Biochemist: This site on a Streptomyces DUF4262 domain-containing protein mixes acidic and greasy side chains across a helix and neighboring loops. How can a nanobody cover the greasy ones without stranding charges away from water?

The target is: MTRHDRYLQRLAEQVAARGYAVPHIFPVPDSGQPPYAYTVGLHVTHGYELAFSGLPGIASDVLGLLAEALAERGTTPAEGLAVDGLLHDGYSIRLRPVSDSARFPVIGALFPDLPALPAIWQALWPDPGHRFPGDADCRTTAAAQALL

The starting nanobody is: QVQLVETGGGLVQAGGSLRLSCAASGRTSRLQSMAWFRQAPGTEREFVALIRRAGGTEYADSVKGRFVISRDNDKNMAYLQMNSLKSEDTAIYYCGAARKIPIYPISDPDLYDYWGQGTQVTVSS

The two are predicted to dock like this:
């Protein structure tokens, strides 16, 4: 069994045990691209997957709490939707639709019979001033948080 | 609704090691981050380290490379392995826990909802 096959098998075991896995992608150093993470398998219960760019130390926690909150509140993701209560000090998460589906190959690898990729929603995190990428004066650079 | 109890403090010679434990009880299923802070006489409570539910860690610069935080979510335990101890590490060590993800700055004690009573660590020269 190859190293890649063992990796996919571990993710498949997480999907079987918890309902989804959260692969983390670490781009080549000096690429100018931040790391990112996404859910694989969440679509079975939620109808969509979630993604998070940057801050690899909190990515799995944010995605897990976000998935729980959306389900508990009965909320369907929408562009610009703000989700409170996950981060401290009133910081919110803002949702946007993912535009670059090529960056999420593990979904198809673990779910090869899907007729199309499910919708993928990126959870944007704010700068210390409560601003998001695309807002005026946002301090977060593309090297810290990419739009996926 | 959450109680935190620290153990493992004591007297140790400089250069030595100690392992602190923090046991959480009560409604622990929603705890996101567990952290260690410390306070020496005449100082403010100082951030030492945190560990997030998914395993991510952060350290104060003063302890990086010497201290290792770890966590057992099934047992609701957090641990602080302290190596290469210095007299400057002498303090009461407090376990804290947060239900929301701490950010900006993680060193603010007000971001932590629950606290233990503390355990004394004394490093002799």
């Amino acid at each position: 069994m190859t190293r890649h096959d063992r990796y996919l098998q571990r993710l498949a075991e997480q999907v079987a045990a918890r309902g989804y896995a959260v692969p983390h992608i670490f781009p080549v150093p000096d690429s100018g691209q931040p790391p990112y993470a996404y859910t694989v398998g969440l679509h079975v219960t939620h109808g969509y997957e979630l993604a998070f760019s940057g801050l690899p130390g909190i990515a799995s926690d944010v995605l897990g709490l976000l998935a729980e909150a959306l389900a508990e509140r009965g909320t369907t993701p929408a562009e610009g939707l703000a989700v409170d209560g996950l981060l401290h000090d009133g910081y919110s998460i803002r949702l946007r639709p993912v535009s670059d589906s090529a960056r999420f190959p593990v979904i198809g690898a673990l779910f090869p019979d899907l007729p199309a990729l499910p919708a993928i929603w990126q959870a944007l995190w704010p700068d210390p001033g409560h601003r998001f990428p695309g807002d005026a004066d946002c301090r977060t650079t593309a090297a810290a948080q990419a739009l996926l | 609704q959450v109680q935190l109890v620290e153990t493992g403090g004591g007297l140790v010679q400089a250069g030595g090691s100690l392992r602190l434990s923090c046991a959480a009880s009560g409604r622990t299923s929603r705890l996101q981050s567990m952290a260690w802070f410390r306070q020496a006489p005449g100082t403010e409570r100082e951030f030492v380290a945190l560990i997030r539910r998914a395993g991510g860690t952060e350290y104060a610069d003063s302890v990086k490379g010497r201290f290792v935080i770890s966590r057992d979510n099934d047992k609701n335990m957090a641990y602080l392995q302290m190596n290469s101890l210095k007299s400057e590490d002498t303090a009461i060590y407090y376990c804290g826990a947060a239900r929301k993800i701490p950010i900006y700055p993680i060193s603010d004690p007000d971001l932590y909802d629950y606290w233990g009573q503390g355990t004394q660590v004394t490093v002799s020269s």

Structural biologist: Every structure and binding effect here is a computed prediction, with no laboratory measurement behind it. Numbering runs sequentially along each chain, and mutations are always the binder's.

Biochemist: What is the expected effect of P102I?

Structural biologist: It is expected to enhance binding, and becomes the incumbent, the best design so far and the basis for the next mutant. In CDR3, proline only grazes target H88, whereas isoleucine rests against it. Binder I103 and Y104 gain backbone hydrogen bonds to H88 while L111 loses one, suggesting that the loop resettles.

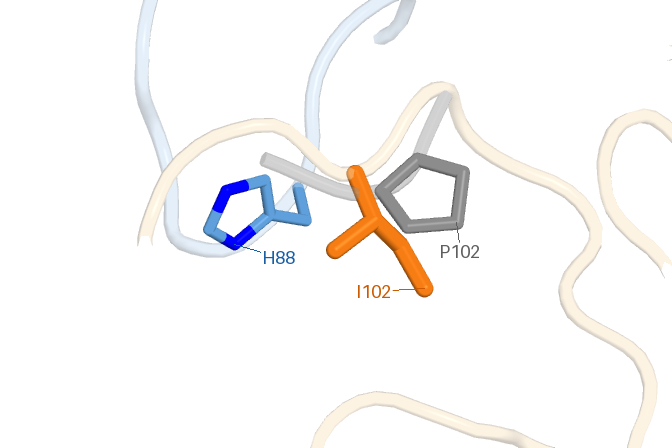
P102I beside target H88, with the old side chain gray, the new orange and the target blue. Each close-up shows one of several predicted models, with close polar atoms joined by dashes; a bond that most other predictions lack is treated as absent in the text.

Biochemist: Would Q32M+D110S+L111P be an upgrade?

Structural biologist: Yes, a predicted upgrade, and all three carry forward. In CDR1, methionine keeps glutamine's contact with target L65 and adds D61. Binder R30 and R53 gain salt bridges to target E68. Binder position 111 still meets target H88 and 110 stays unengaged, but no mutation can be credited separately.

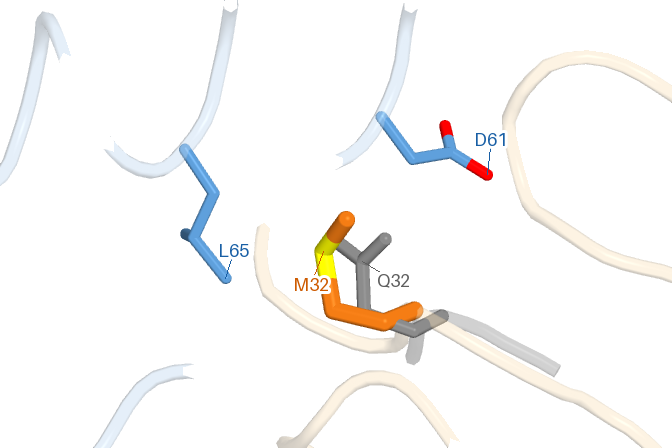
Q32M with target D61 and L65.

Biochemist: Your verdict on R30K+I101W+P111Y: help, hindrance or neither?

Structural biologist: A severe predicted hindrance, with no reliable binding arrangement. Binder I101 normally nestles among target I58, D61, V62, L65 and L87. Tryptophan may be too bulky there, though the other mutations could contribute.

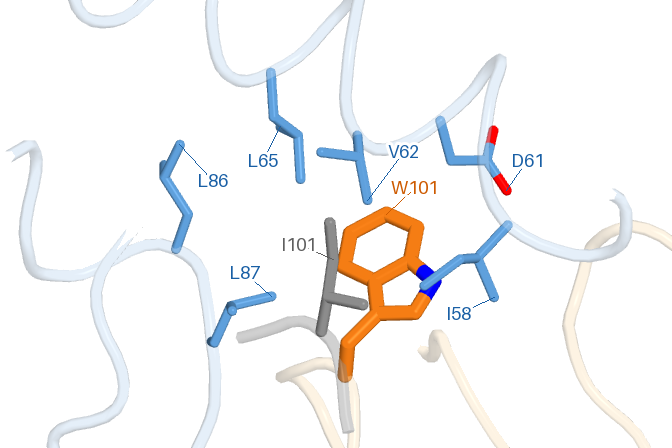
I101W with target I58, V62, L65 and L87.

Biochemist: Would M32L+R53Y+P111L compromise the binder's hold?

Structural biologist: Yes, the modelled hold weakens. Binder L32 keeps target L65 but loses D61, and in CDR2, Y53 trades the salt bridge with target E68 for a backbone hydrogen bond to D61. Binder K100 and I103 also lose some packing.

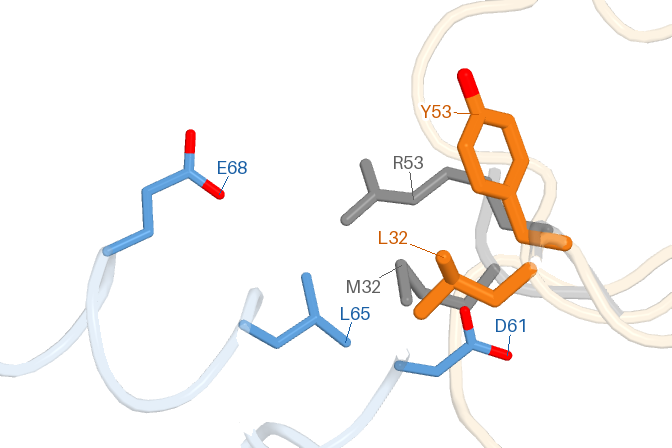
M32L+R53Y with target D61, L65 and E68.

Biochemist: What should R53I+I101F+I102L do?

Structural biologist: It is expected to diminish binding greatly. Phenylalanine preserves the backbone hydrogen bonds to target L86 and H88 but loses L65, so greasiness alone may not suffice. Binder position 53 also loses its salt bridge, and L102 leaves target H88.

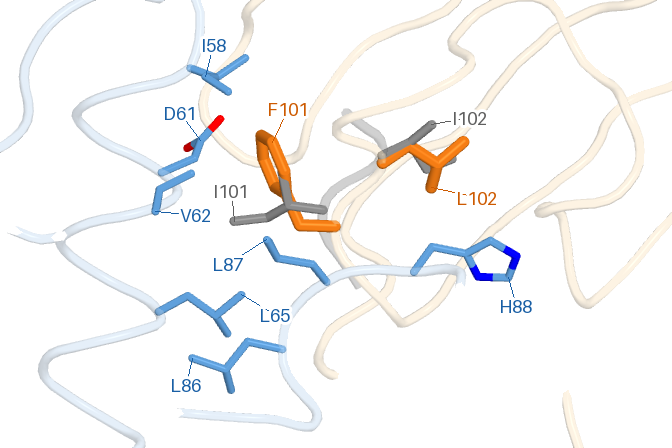
I101F+I102L with target L65, L86 and H88.

Biochemist: Suppose someone swaps in A54P+I103Y+P105G. An upgrade?

Structural biologist: No, a large predicted downgrade. Binder position 54 loses its backbone hydrogen bond to target D61, plausibly because proline has no amide hydrogen. Binder Y103 gains a hydrogen bond to the backbone of target P126 but gives up W125.

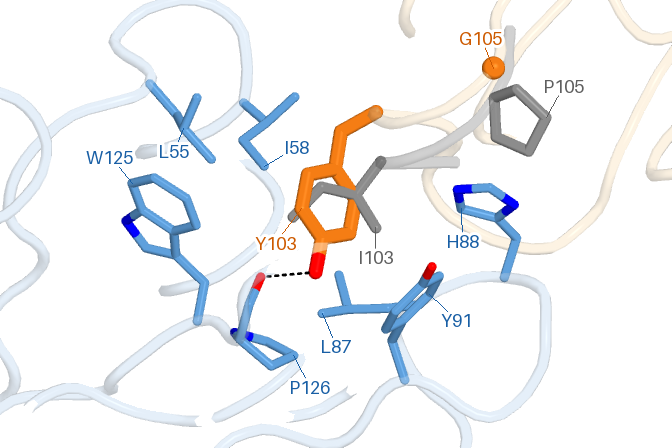
I103Y+P105G with target H88, W125 and P126.

Biochemist: Is R53H+K100V+I101M a help or a hindrance?

Structural biologist: A major hindrance, by prediction. Methionine misses target V62 and L65, valine misses G85, and binder I103 sheds much of its packing. Histidine hydrogen bonds to target D61 in place of the E68 salt bridge.

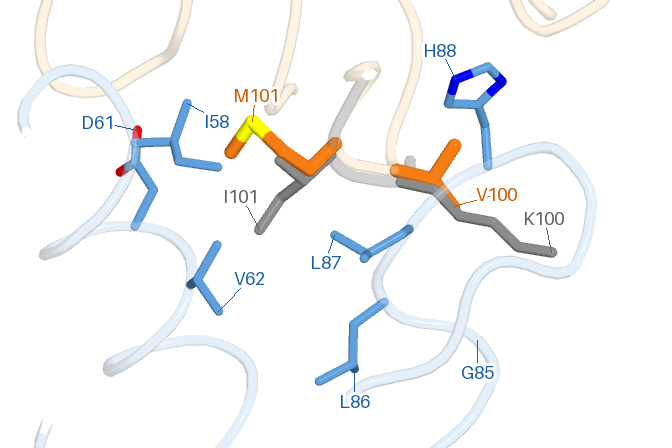
K100V+I101M with target V62, G85 and L87.

Biochemist: Would R30G+R53K+Y104D+S110Q loosen the hold?

Structural biologist: Yes, the computed hold weakens sharply. Both arginines' salt bridges to the target's acidic helix disappear. Binder Y104 lies against target Y91, D127 and P128, whereas the short, charged aspartate merely brushes H88. Either loss could matter.

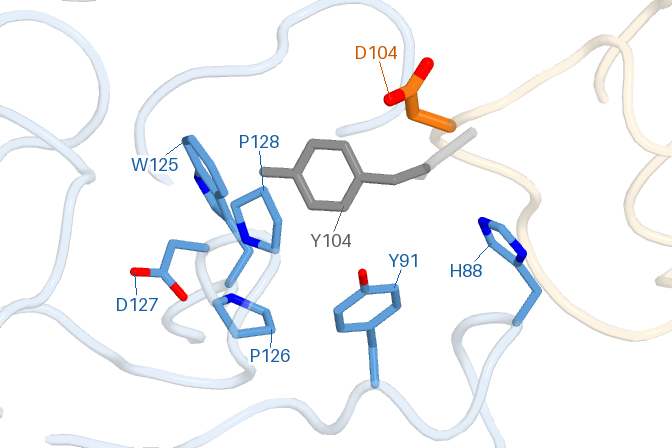
Y104D with target H88, Y91, D127 and P128.

Biochemist: What effect do you expect from R52N+R53Y+A54S+P105D?

Structural biologist: Enhanced binding is expected, making this the incumbent. Binder N52 exchanges packing against target I58 for a hydrogen bond to the G57 backbone. Binder Y53 and S54 both bond to target D61 through their backbones, and serine adds its hydroxyl, a good partner for a carboxylate. This network may outweigh the lost salt bridge, though R53Y also appears in a losing mutant. Binder D105 finds no steady partner.

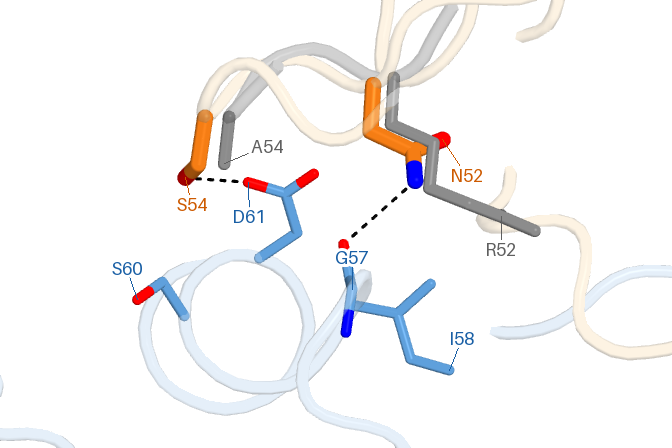
R52N+A54S with target G57, I58 and D61.

Biochemist: Would S29P be an upgrade?

Structural biologist: No, more of a wash in the prediction, so the incumbent stays. Neither residue at this CDR1 position consistently touches the target.

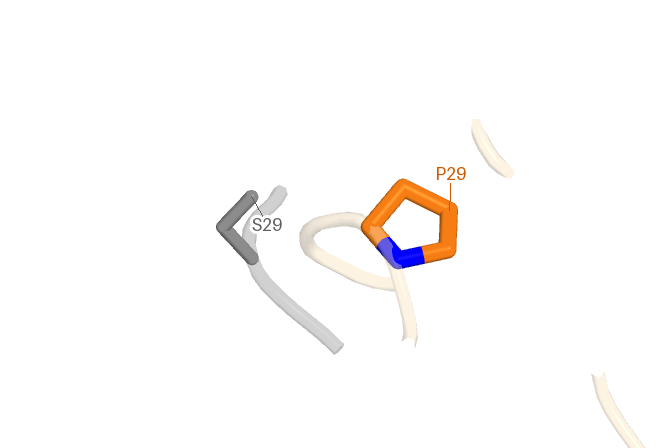
S29P, with no target residue near enough to draw.

Biochemist: Your verdict on M32Y+K100R+Y104R+P111Q?

Structural biologist: A predicted hindrance. Binder R104 and Q111 add hydrogen bonds, including to target Y91 and D89 respectively, but packing against target L65, L86 and Y91 is lost at binder positions 32, 100 and 104. The polar gains apparently fail to compensate.

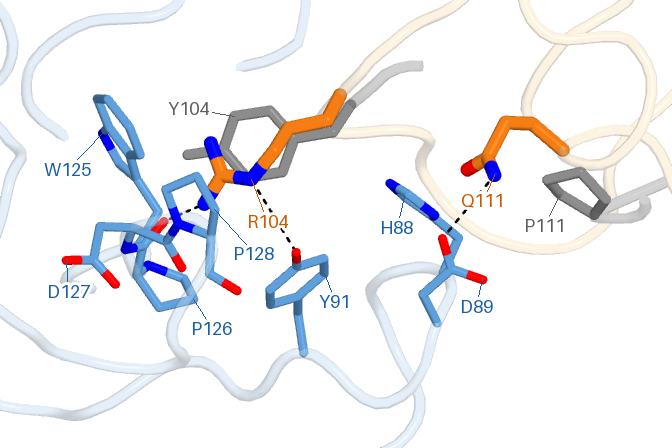
Y104R+P111Q with target H88, D89, Y91 and D127.

Biochemist: Would T28V+S29P+S107G+P109L compromise the hold?

Structural biologist: Unlikely; the modelled hold tightens, and all four join the incumbent. None of these CDR1 and CDR3 positions steadily touches the target, before or after. Binder D108 no longer sits near the like-charged target D89, but some packing is lost too, so the contacts don't clearly explain the gain.

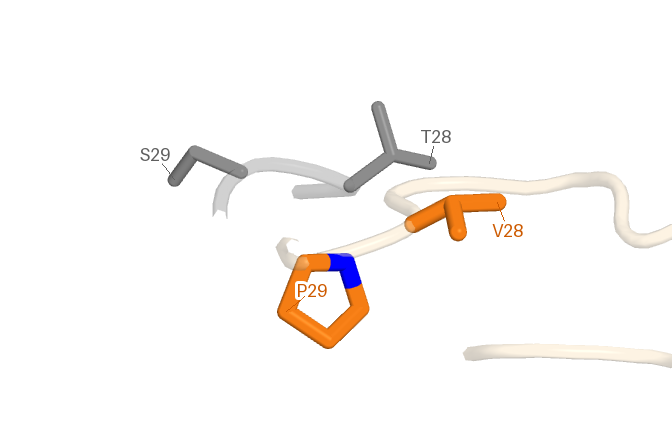
T28V+S29P, with no target residue near enough to draw.

Biochemist: What is expected of S54I+K100S+I103W+Y104N?

Structural biologist: Greatly diminished binding is predicted, with no trustworthy placement. The mutant removes the hydroxyl that bonds to target D61 and reshapes the CDR3 surface facing target Y91 and W125. The blame cannot be apportioned.

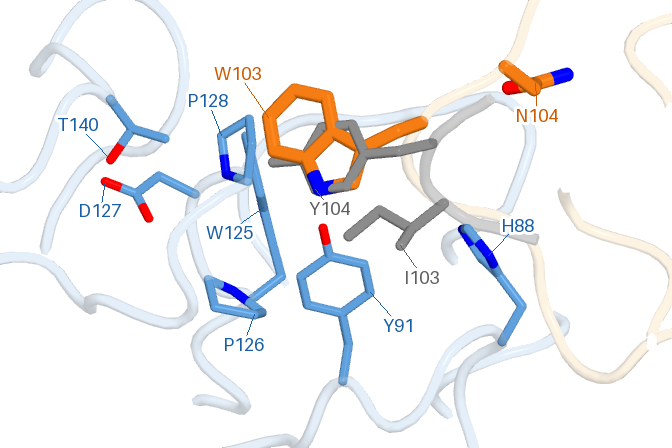
I103W+Y104N with target Y91, W125 and P128.

Biochemist: Suppose P29S+M32E+N52Y+K100G goes in. An upgrade?

Structural biologist: No, a computed downgrade. Glutamate brings a negative charge near target D61, probably repelling it. Tyrosine trades the hydrogen bond to target G57 for contact with I58, and glycine cannot reproduce lysine's packing along target G85, L87 and H88.

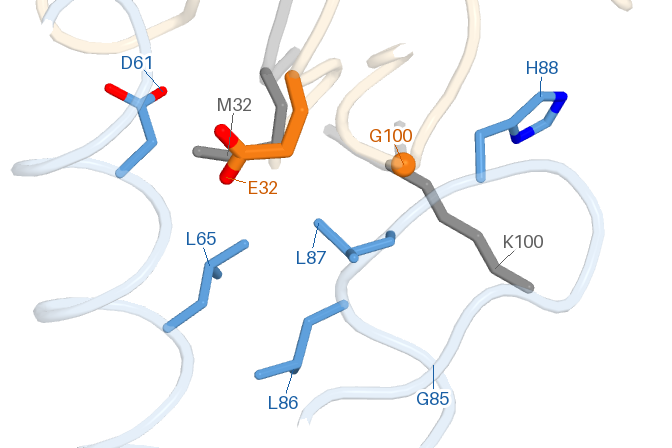
M32E+K100G with target D61, G85, L87 and H88.

Biochemist: Does S54T+G56N+K100I+I101S help, hinder or neither?

Structural biologist: It is predicted to hinder badly, leaving the binder's position uncertain. A small polar serine would probably underfill the greasy patch around target V62 and L87, although three other mutations accompany it.

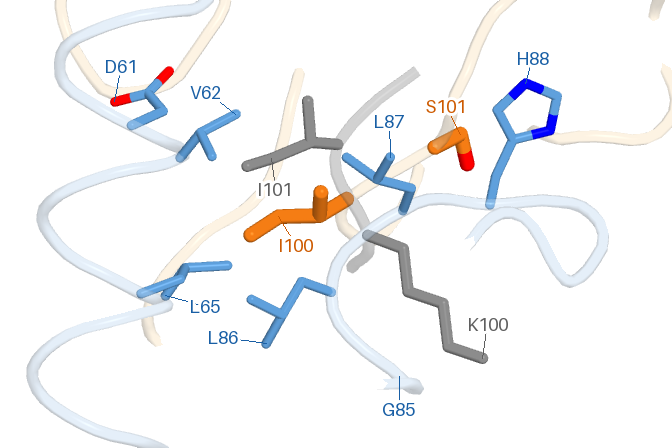
K100I+I101S laid onto the incumbent's pose, with target V62, L65, L87 and H88.

Biochemist: Would G56D+I101D+I102M+I103F weaken the hold?

Structural biologist: Yes, drastically in the prediction, and no convincing complex emerges. Aspartate at binder position 101 would bury a charge among hydrophobic residues and beside target D61, a plausible but unisolated cause.

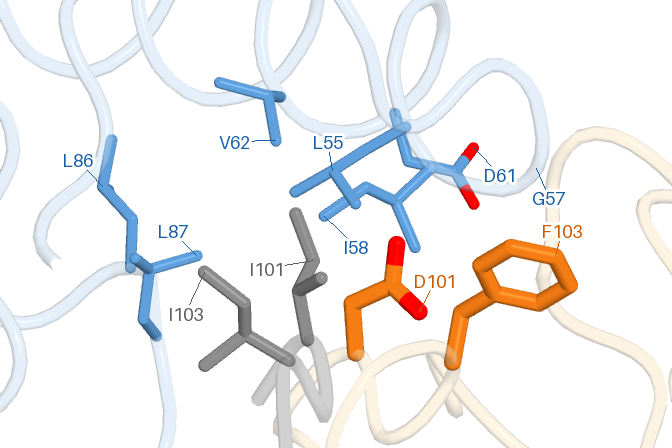
I101D+I103F laid onto the incumbent's pose, with target L55, I58, D61 and L87.

Biochemist: What is the expected effect of R30P+I101T+Y104A?

Structural biologist: It is expected to diminish binding steeply, with no dependable pose. Proline cannot form the salt bridge to target E68, threonine brings polarity to the greasy patch, and alanine lacks the ring that covers target Y91 and P128.

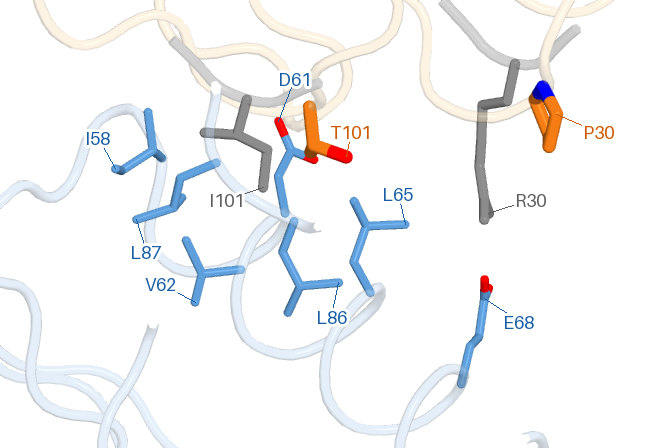
R30P+I101T laid onto the incumbent's pose, with target V62, L65, E68 and L87.

Biochemist: Which design is best overall?

Structural biologist: The incumbent combining P102I, Q32M+D110S+L111P, R52N+R53Y+A54S+P105D and T28V+S29P+S107G+P109L. It is predicted to bind far better than the start, with a confidently modelled interface, although binder D105 sits near the like-charged target D89.

Its sequence is: QVQLVETGGGLVQAGGSLRLSCAASGRVPRLMSMAWFRQAPGTEREFVALINYSGGTEYADSVKGRFVISRDNDKNMAYLQMNSLKSEDTAIYYCGAARKIIIYDIGDLSPYDYWGQGTQVTVSS

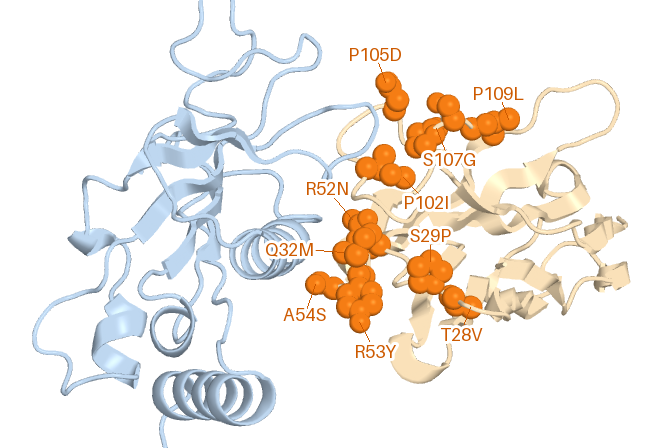
The whole final complex, target pale blue and binder pale orange, with side chains that differ from the start as orange spheres.

Biochemist: So what does this target want from a binder?

Structural biologist: The predictions favor a hydrophobic CDR3 core. Binder I101 fits between the target's helix and loop, pairing its backbone with target L86 and H88. Beside it, the binder's long K100 lies along that loop, I102 meets target H88, aliphatic I103 covers target L55, I58 and W125, and aromatic Y104 covers target Y91 and P128.

Around that core, they favor arginine at binder position 30 for target E68, uncharged methionine at 32 for target D61 and L65, and small hydrogen bonders at 52 and 54 for target G57 and D61.

They disfavor acids near target D61, proline at binder position 54, and stripping away the binder's K100 or Y104 side chains. These lessons are inferred from combined mutations, but the most consistent is to keep binder I101: every mutant replacing it, whether with an aromatic, flexible, polar or charged residue, is predicted to bind far worse.